# Side-chain swaps in a minibinder against a DUF2017 domain-containing protein

Target, a DUF2017 domain-containing protein: MTGLVLMTITRIEAAHLADLVSQFATVLSEPDQDPAIERLSPSVYPDDAAASAEFRDLTRSALLERRRMDSAVVLAALNDAGLTTDTADVAHASALEEVVLTLSASDAESWLRTLSAIRLVLATRLGITTEDDLDSEDPRFGIYEWVGYRLDGLVNAINA

Starting binder, 67 residues: MKKLSKSELFLIFIFFTGFVFYLYRQFREKIEKAGDEGDDEELEEEFLEEYRKAYEEFKKFIEELEE

Predicted structure:
Amino acid sequence: MTGLVLMTITRIEAAHLADLVSQFATVLSEPDQDPAIERLSPSVYPDDAAASAEFRDLTRSALLERRRMDSAVVLAALNDAGLTTDTADVAHASALEEVVLTLSASDAESWLRTLSAIRLVLATRLGITTEDDLDSEDPRFGIYEWVGYRLDGLVNAINA
Amino acid sequence: MKKLSKSELFLIFIFFTGFVFYLYRQFREKIEKAGDEGDDEELEEEFLEEYRKAYEEFKKFIEELEE
Repeated sequence: MTGLVLMTITRIEAAHLADLVSQFATVLSEPDQDPAIERLSPSVYPDDAAASAEFRDLTRSALLERRRMDSAVVLAALNDAGLTTDTADVAHASALEEVVLTLSASDAESWLRTLSAIRLVLATRLGITTEDDLDSEDPRFGIYEWVGYRLDGLVNAINA
Repeated sequence: MKKLSKSELFLIFIFFTGFVFYLYRQFREKIEKAGDEGDDEELEEEFLEEYRKAYEEFKKFIEELEE
């Protein structure tokens, strides 16, 4: 059956992903200074800003805790594969070695949710509203494109 | 003194990580263009040297911000 998802990643990619996910989880612990985090908590009462804000405050802790838990699944998978090497130490001969991660369907869903949330934050920070806003020659968009590439791979692997 | 917020640090790490992935993409393109006739070890060493330089500049940048 389709219970396992395979993902191939180099050690240097994994080290930077682990760092990114770790930093994302840190931002989730201080959510009210980042308008990109607000996009993770949709407005439910569009005609009443005060009611929407109150609803968002009541549900925000649970939603952010869910995202922190998903992030922990991602970090655990990377750590279990030996891929959480400090980025200061990753520039040795094995940095470009590819490792195959085997993810359960449940873990793959946590990966999808985490990468999707990070991509939404990046889109907000970079001002991306359409694909026409992307510039593949601009290094600032490199992480956005990389995360999109990984999301596409996960979706395809889940559907295989 | 002033300190960077968690959101500001996240943004700075995003840009550095984006640059790393940009370098990695350039490296992958060079490997693909070279094909079987390329010297993969030479291209790998070039990538790793560029990565080390970028990391050291990033580390210095962060240290200067935290004074």

The binder has two helices. The first lies along a largely helical site, passing the target's His16, Leu20, Gln23 and Val27 on one side and its Pro139, Ile143 and Trp146 on the other. The second meets target Ile12, His16 and the stretch from Thr87 to Leu96.

All structures here are modeled, and every verdict on binding is a prediction from those models, not a measurement. Each step is compared with the template, the best design so far. Residues belong to the binder unless marked as the target's.

## p.Leu9Arg

Is p.Leu9Arg worth making? Not for binding; no real change is expected, and the template stays.

Neither leucine nor arginine makes steady contact with the target from this first-helix position, which probably explains why it tolerates a new charge.

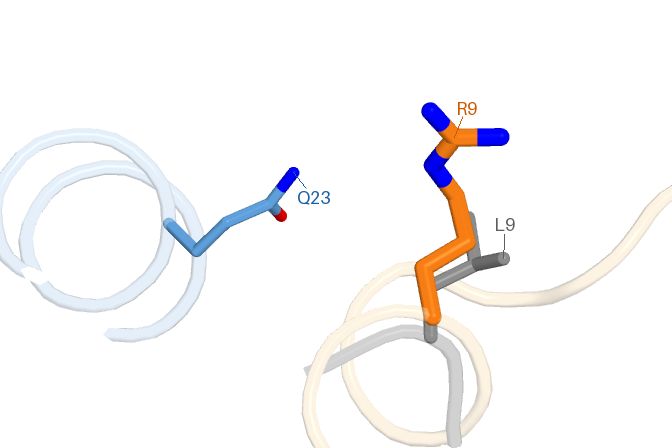
Binder p.Leu9Arg near target Gln23, with the old side chain gray, the new one orange and target residues blue. In every panel, a dashed line is a polar contact in that particular model; a bond that most other predictions lack is treated as absent in the text.

## p.Phe21Asn, p.Tyr24Lys and p.Leu48Met

If the template acquires these swaps, which way does binding move? Downward, most likely, so they are dropped.

In the template, Phe21 rests against target Glu13, His16, Ile143 and Trp146, Tyr24 against target Thr10, Glu13 and Leu96, and Leu48 against target Ala91. The variant has no reliable modeled placement. Trading two aromatic rings for polar groups may remove too much packing.

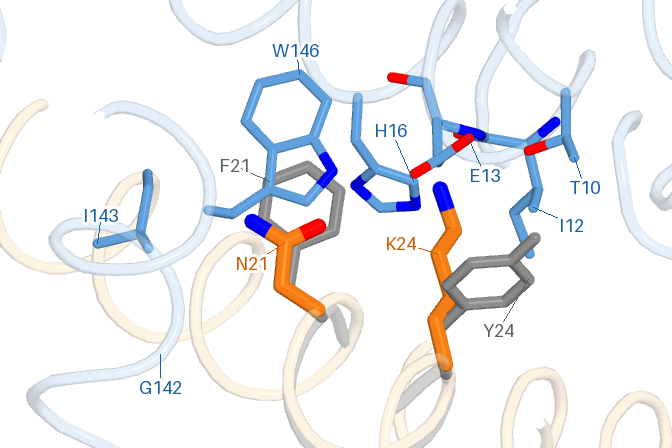
Binder p.Phe21Asn and p.Tyr24Lys, laid onto the template's pose near target Glu13, His16 and Trp146.

## p.Phe21Met

Does p.Phe21Met improve or worsen binding? It improves predicted binding greatly, and the variant becomes the template.

Methionine keeps the contacts with target Glu13, His16 and Trp146 but gives up target Ile143. Elsewhere, Thr17 gains a hydrogen bond to target His16, and Phe13 and Ile14 reach target Leu20 and Arg125, respectively, while a few other contacts lapse. A flexible, unbranched side chain may let the helix settle better than a rigid ring does.

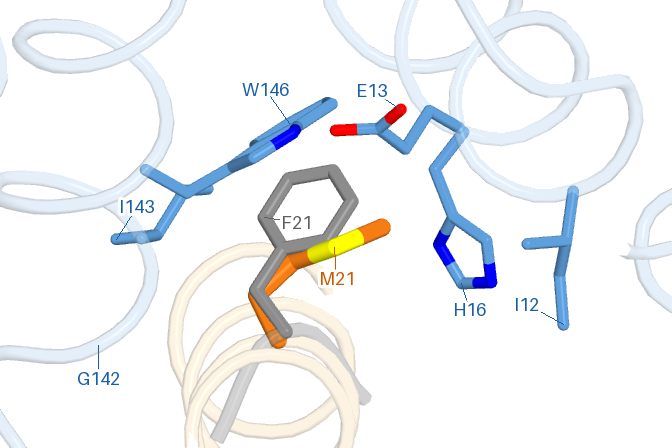
Binder p.Phe21Met among target Glu13, His16, Ile143 and Trp146.

## p.Phe13Leu, p.Gly18Ser and p.Leu48Phe

Would you expect these swaps to loosen the binder's hold? No, they are predicted to tighten it, and all three join the template.

Gly18 only grazes the target, whereas serine hydrogen-bonds to the backbone of target Pro139, Arg140, Gly142 and Ile143. A small hydroxyl plausibly suits this run of accessible backbone. On the second helix, Phe48 extends leucine's contact with target Ala91 to target His92, Ala93, Ala95 and Leu96. Leu13 keeps target Asp19 and Gln23 but loses target Leu20. The step does not separate their contributions.

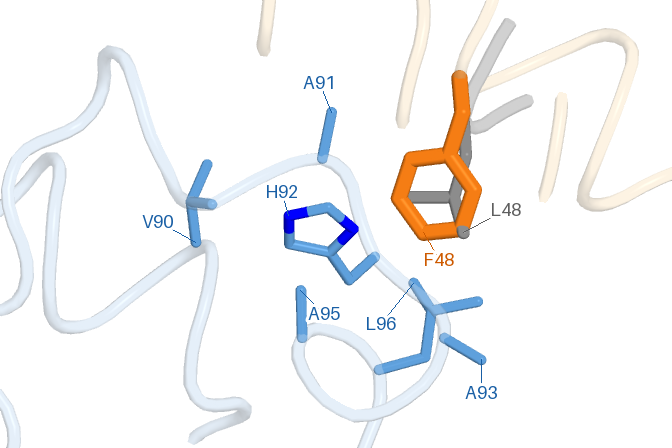
Binder p.Leu48Phe against target Ala91, His92, Ala93 and Leu96.

## p.Ser18Leu, p.Glu44Val and p.Tyr51Ser

Is this variant worth pursuing? No, it is predicted to bind far worse and is set aside.

The model cannot place it with confidence. Leucine lacks Ser18's hydroxyl and may crowd the target backbone. Serine is too short to mimic Tyr51, which packs on target Ile12, His16, Val90 and Ala91 and hydrogen-bonds to target His16 and the target's Thr87 backbone. Glu44's contact with target Leu96 is also at stake.

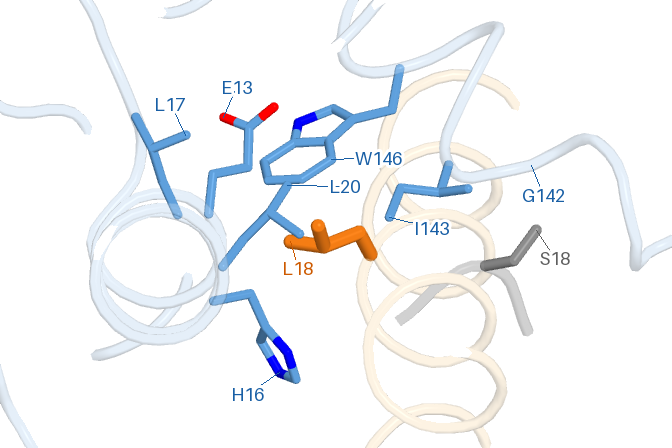
Binder p.Ser18Leu, laid onto the template's pose near target Gly142, Ile143 and Trp146.

## p.Lys6Ala, p.Leu9Arg and p.Tyr22Trp

Do these swaps count as affinity-maturing? Yes, predicted affinity rises, and all three enter the template.

Lys6 touches target Thr26 and forms a salt bridge with target Glu30. Ala6 instead meets target Val27 and hydrogen-bonds through its backbone to target Gln23, perhaps because a small residue allows a closer approach. Trp22 keeps tyrosine's contact with target Pro139, loses target Glu137 and adds a hydrogen bond to the target's Ser136 backbone. Arg9 only brushes target Gln23 and looked neutral alone, so the other two are likelier contributors.

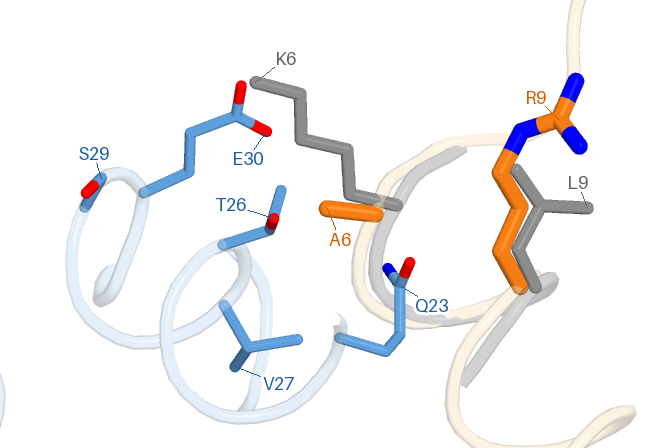
Binder p.Lys6Ala and p.Leu9Arg near target Gln23, Thr26, Val27 and Glu30.

## p.Ala6Leu, p.Arg25Tyr and p.Tyr55Trp

Are these swaps worth making? Probably not; binding is predicted to fall, and the template stays.

Leu6 shifts to target Thr26 and Glu30, losing the hydrogen bond to target Gln23. Tyr25 reaches target Trp146 but cannot replace arginine's salt bridge with target Glu145. Trp55 keeps tyrosine's packing on target Thr87 and Ala88 and adds a hydrogen bond to the former, apparently too little to compensate.

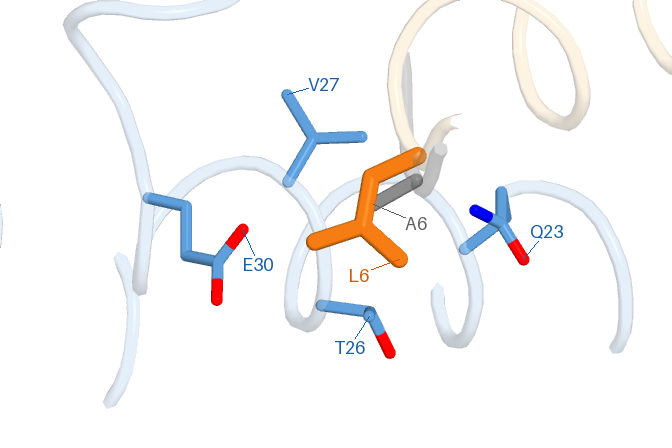
Binder p.Ala6Leu near target Gln23, Thr26, Val27 and Glu30.

## p.Ser5Asn, p.Leu13Glu and p.Val20Ala

Suppose the template takes these swaps: where does binding go? Sharply downward, the model predicts, so none is kept.

Glu13 loses leucine's contact with target Leu20 and puts a negative charge beside target Asp19, making repulsion a likely cause. Asn5, in the loop before the first helix, turns a faint contact with target Gln33 into a hydrogen bond. Position 20 only skims target His16 either way.

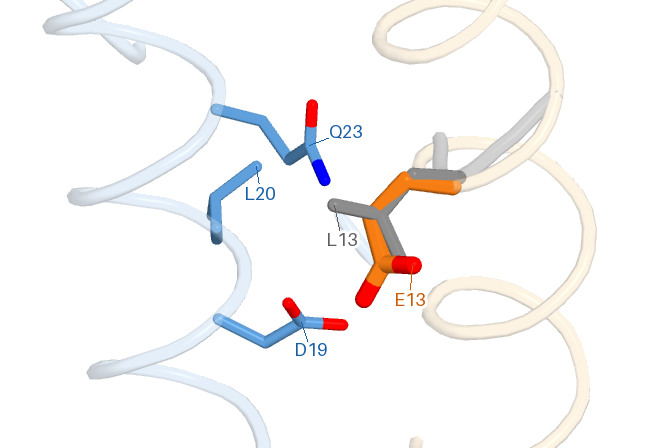
Binder p.Leu13Glu beside target Asp19, Leu20 and Gln23.

## p.Leu11Met

Does p.Leu11Met help or harm binding? Neither; it is predicted to be about neutral and is not adopted.

Methionine packs against target Arg125, which leucine scarcely reaches, and the Ser7 backbone gains a hydrogen bond to the same arginine. Added contacts need not bring a predicted gain.

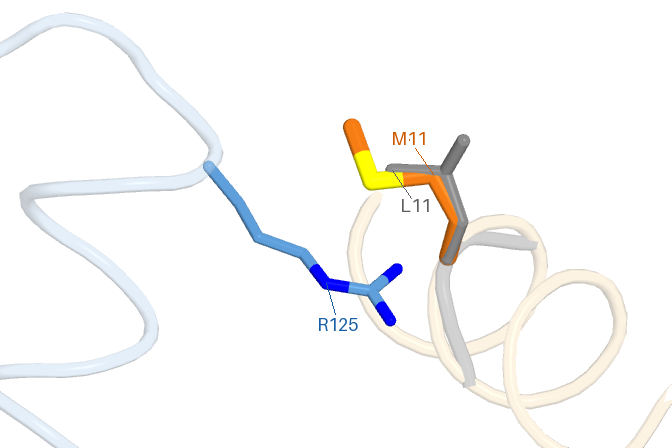
Binder p.Leu11Met next to target Arg125.

## p.Phe10Met, p.Leu13Tyr and p.Tyr24Asp

Would you expect these swaps to loosen the hold? Yes, a severe loosening is predicted, and the template stands.

No dependable pose emerges. Methionine may cover target Leu20, Gln23, Phe24 and Val27 less well than Phe10's ring. Tyr13 adds bulk where leucine meets target Asp19, Leu20 and Gln23, and Asp24 puts an acid where tyrosine touches target Glu13. Any of these could contribute.

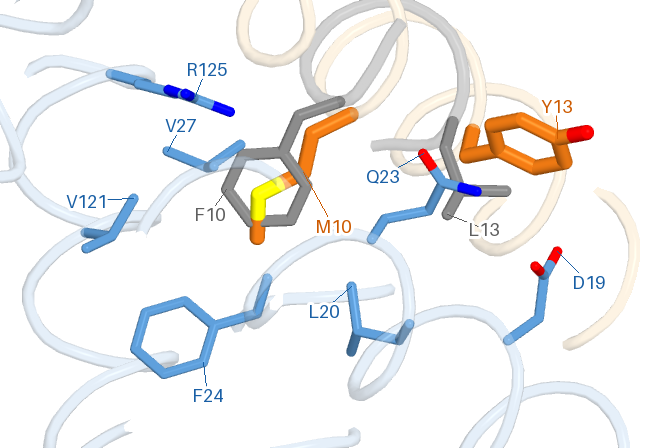
Binder p.Phe10Met and p.Leu13Tyr near target Asp19, Leu20, Gln23 and Phe24.

## p.Tyr24Phe, p.Phe47Tyr and p.Tyr51Asn

Is this combination worth pursuing? No, its predicted binding is weaker, and it is dropped.

Asn51 retains just a glancing contact with target Ala91, giving up tyrosine's broad packing and both hydrogen bonds. Neighboring Arg52 also loses target Ala91. These losses seem to outweigh Phe24's spread from target Glu13 to target Thr10, Ile12 and Leu96. Position 47 trades target Ile12 for target Leu96.

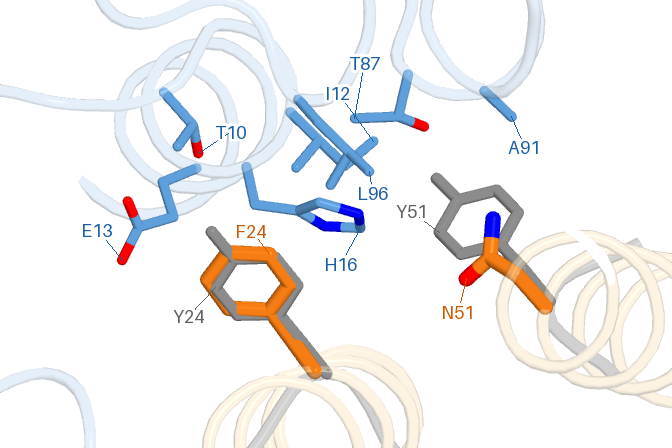
Binder p.Tyr24Phe and p.Tyr51Asn near target Ile12, Glu13, His16 and Thr87.

## p.Leu13Glu, p.Phe15Tyr and p.Tyr51Phe

Would these swaps mature affinity? No, they are predicted to erode it badly, so the template remains.

Glu13 again sits near the like charge of target Asp19. Phe51 lacks tyrosine's hydroxyl, loses both hydrogen bonds and only grazes target His16 and Thr87, suggesting that the hydroxyl helps seat the ring. Position 15 goes from no steady contact to brushing target Leu126. Blame cannot be pinned on one swap.

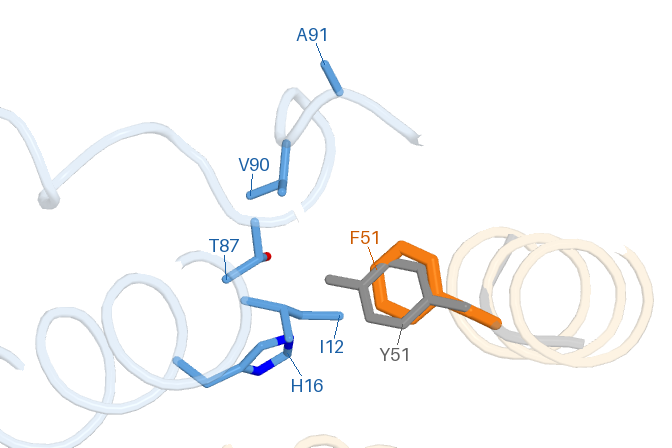
Binder p.Tyr51Phe near target Ile12, His16, Thr87 and Ala91.

## p.Arg9Ile, p.Ser18Asp and p.Arg25Lys

Are these three worth making? Probably not; a drop in binding is expected, and none is kept.

Asp18 still hydrogen-bonds to the backbone of target Gly142 and Ile143, but no longer to target Pro139 or Arg140. Unlike a hydroxyl, a carboxylate cannot donate to backbone carbonyls, which may matter here. Lys25 keeps the salt bridge with target Glu145 but loses target Ser136, while Ile9 gains packing on target Gln23.

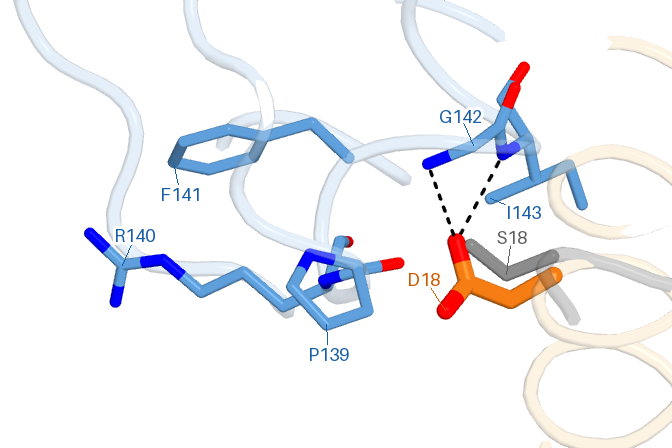
Binder p.Ser18Asp beside the target stretch from Pro139 to Ile143.

## p.Phe19Ser, p.Met21Leu and p.Phe48Thr

If the template acquires these swaps, which way does binding move? Far downward, most likely, and they are discarded.

Ser19 and Thr48 hardly reach target Pro139 and Ala91, respectively, where the phenylalanines pack. Branched Leu21 keeps target Trp146 and gains target Ile143 but loses target Glu13 and His16. Thinner packing on both helices probably adds up.

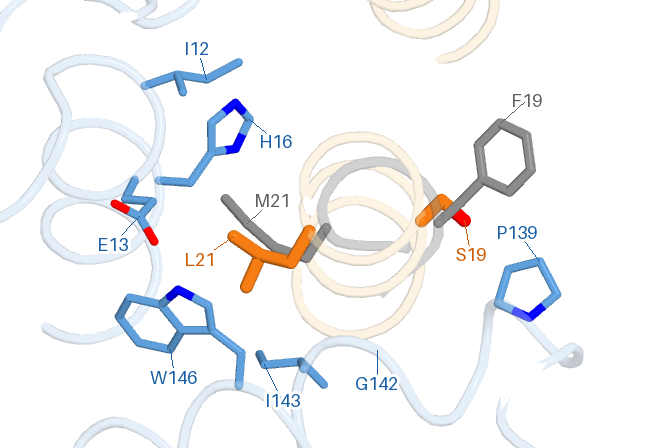
Binder p.Met21Leu and p.Phe19Ser near target Glu13, His16, Pro139 and Trp146.

## p.Phe10Trp, p.Ile14Ser and p.Phe48His

Do these swaps improve or worsen binding? They worsen it greatly in the prediction, leaving the template as it is.

Trp10 keeps phenylalanine's partners, adds target Ile118, Val121 and Arg125, and hydrogen-bonds to the target's Leu20 backbone. However, Ser14 gives up isoleucine's nonpolar packing on target Leu122 and Ile143, and His48 touches only target Ala95 and Leu96. Those losses may dominate, or the larger ring may displace the helix, since Ala6 and Ser7 lose hydrogen bonds.

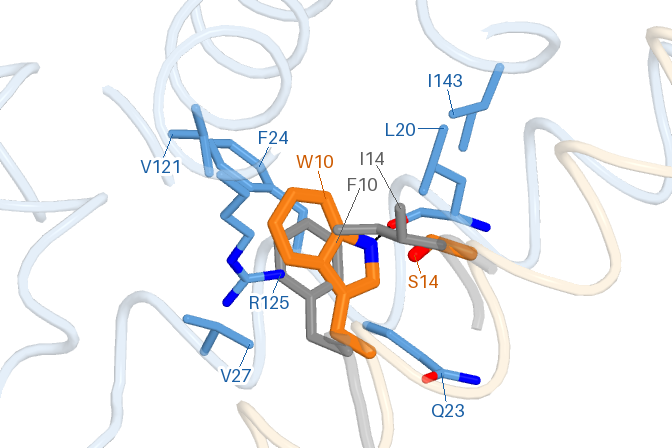
Binder p.Phe10Trp and p.Ile14Ser near target Leu20, Phe24, Val121 and Ile143.

## p.Leu13Ala, p.Phe19Met and p.Glu44Tyr

Would you expect these swaps to loosen the hold? Yes, the modeled hold weakens, so they are left out.

Ala13 keeps target Gln23 but no longer reaches target Asp19 or Leu20, which suggests it is too short. Met19 and Tyr44 retain their predecessors' partners, target Pro139 and Leu96, so the contacts say little about their roles.

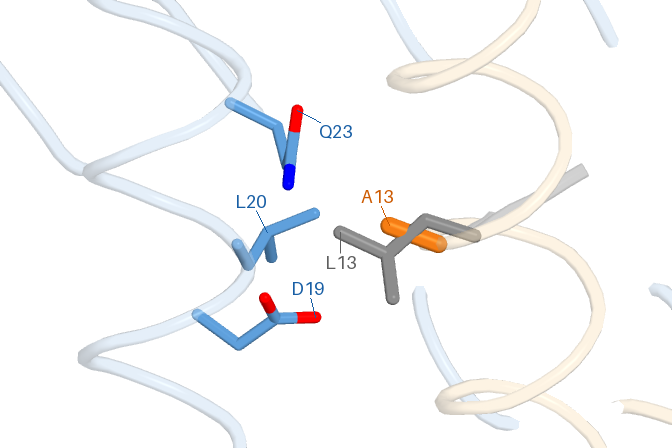
Binder p.Leu13Ala near target Asp19, Leu20 and Gln23.

## p.Phe10Lys, p.Arg52Gln and p.Tyr55Phe

Is this variant worth pursuing? No, much weaker binding is predicted, and the template stays.

Its position on the target is uncertain. Lysine brings a charge to Phe10's largely nonpolar patch, a plausible cause. The other swaps alter Arg52, which hydrogen-bonds to the target's Ala91 backbone, and Tyr55, which lies on target Thr87 and Ala88.

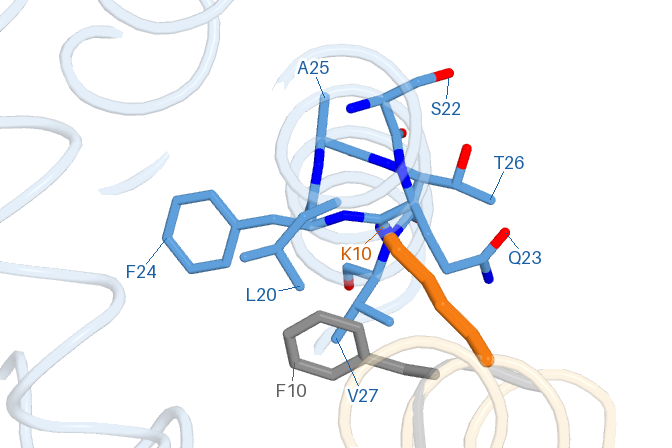
Binder p.Phe10Lys, laid onto the template's pose near target Leu20, Gln23, Phe24 and Val27.

## p.Phe10Leu, p.Ser18Gly and p.Arg25Lys

Are these changes affinity-maturing? No, predicted affinity declines, and they are not carried forward.

Leu10 keeps target Gln23 and Val27 but loses target Leu20 and Phe24, so being nonpolar may not be enough. Gly18 forfeits serine's backbone hydrogen bonds, and Lys25 again keeps target Glu145 without target Ser136. Trp22 loses its hydrogen bond to that serine too.

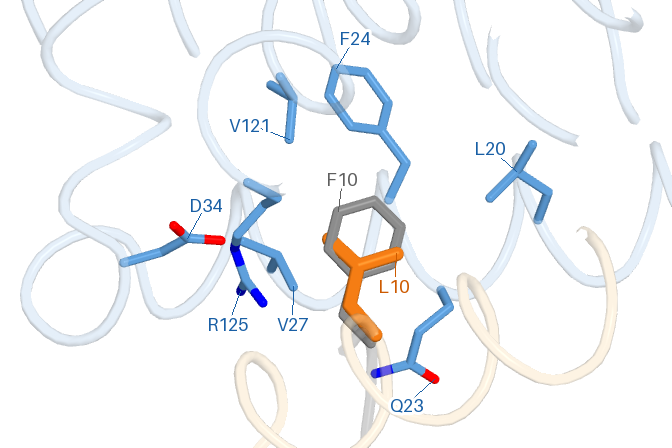
Binder p.Phe10Leu near target Leu20, Gln23, Phe24 and Val27.

## p.Phe48Asn

Is p.Phe48Asn worth making? Probably not; binding is predicted to fall, and the template is unchanged.

Asparagine keeps target Ala91 and hydrogen-bonds to its backbone, but abandons target His92, Ala93 and Leu96. Phe27 also loses target Leu96. Because this swap comes alone, it is good evidence that broad ring packing suits this patch better than one added hydrogen bond.

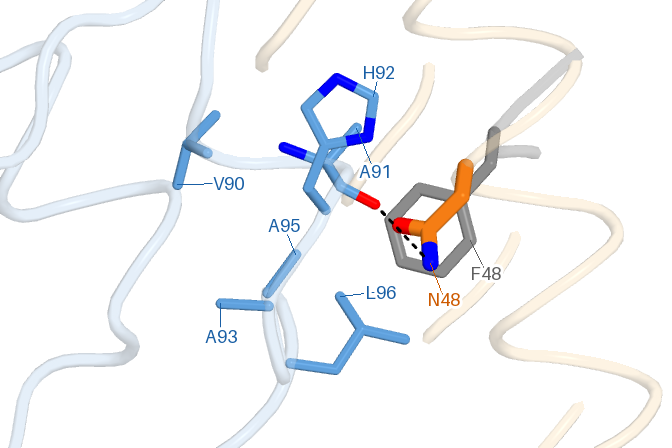
Binder p.Phe48Asn near target Ala91, His92, Ala93 and Leu96.

## The final template and what the target wants

The best design carries p.Lys6Ala, p.Leu9Arg, p.Phe13Leu, p.Gly18Ser, p.Phe21Met, p.Tyr22Trp and p.Leu48Phe. It is predicted to bind far better than the starting binder, with a confidently modeled interface.

Final binder: MKKLSASERFLILIFFTSFVMWLYRQFREKIEKAGDEGDDEELEEEFFEEYRKAYEEFKKFIEELEE

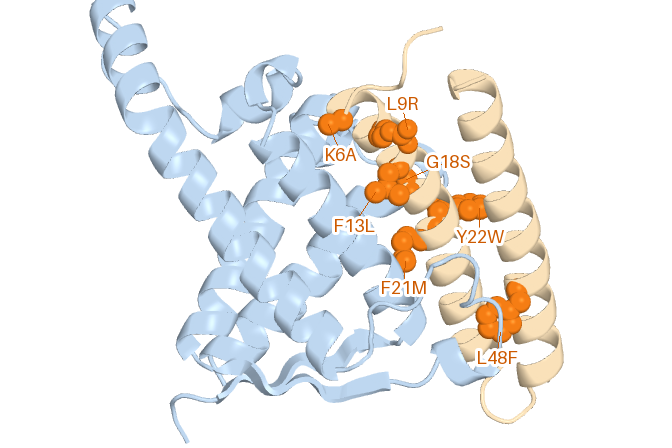
The final complex, with the target pale blue, the binder pale orange and side chains that differ from the start as orange spheres.

Single swaps give the firmest guidance: the predictions favor flexible Met21 over phenylalanine against target Glu13, His16 and Trp146, and aromatic Phe48 over asparagine on the target's Ala91 to Leu96 patch. The swaps tried alone at positions 9 and 11 make little difference.

The remaining preferences are inferred from grouped swaps. On the first helix, the predictions favor a small Ala6, a Phe10 ring over target Leu20 and Phe24, and nonpolar Leu13 and Ile14. They also favor Ser18's small hydroxyl against the target backbone, Phe19 and Trp22 on target Pro139, and positive Arg25 facing target Glu145. On the second helix, they favor Tyr51, whose ring packs while its hydroxyl can hydrogen-bond.

The predictions argue against an acid at position 13 beside target Asp19, bulk or charge at 18, a charge at 10, and trading the well-packed side chains at 14, 48 or 51 for small polar ones.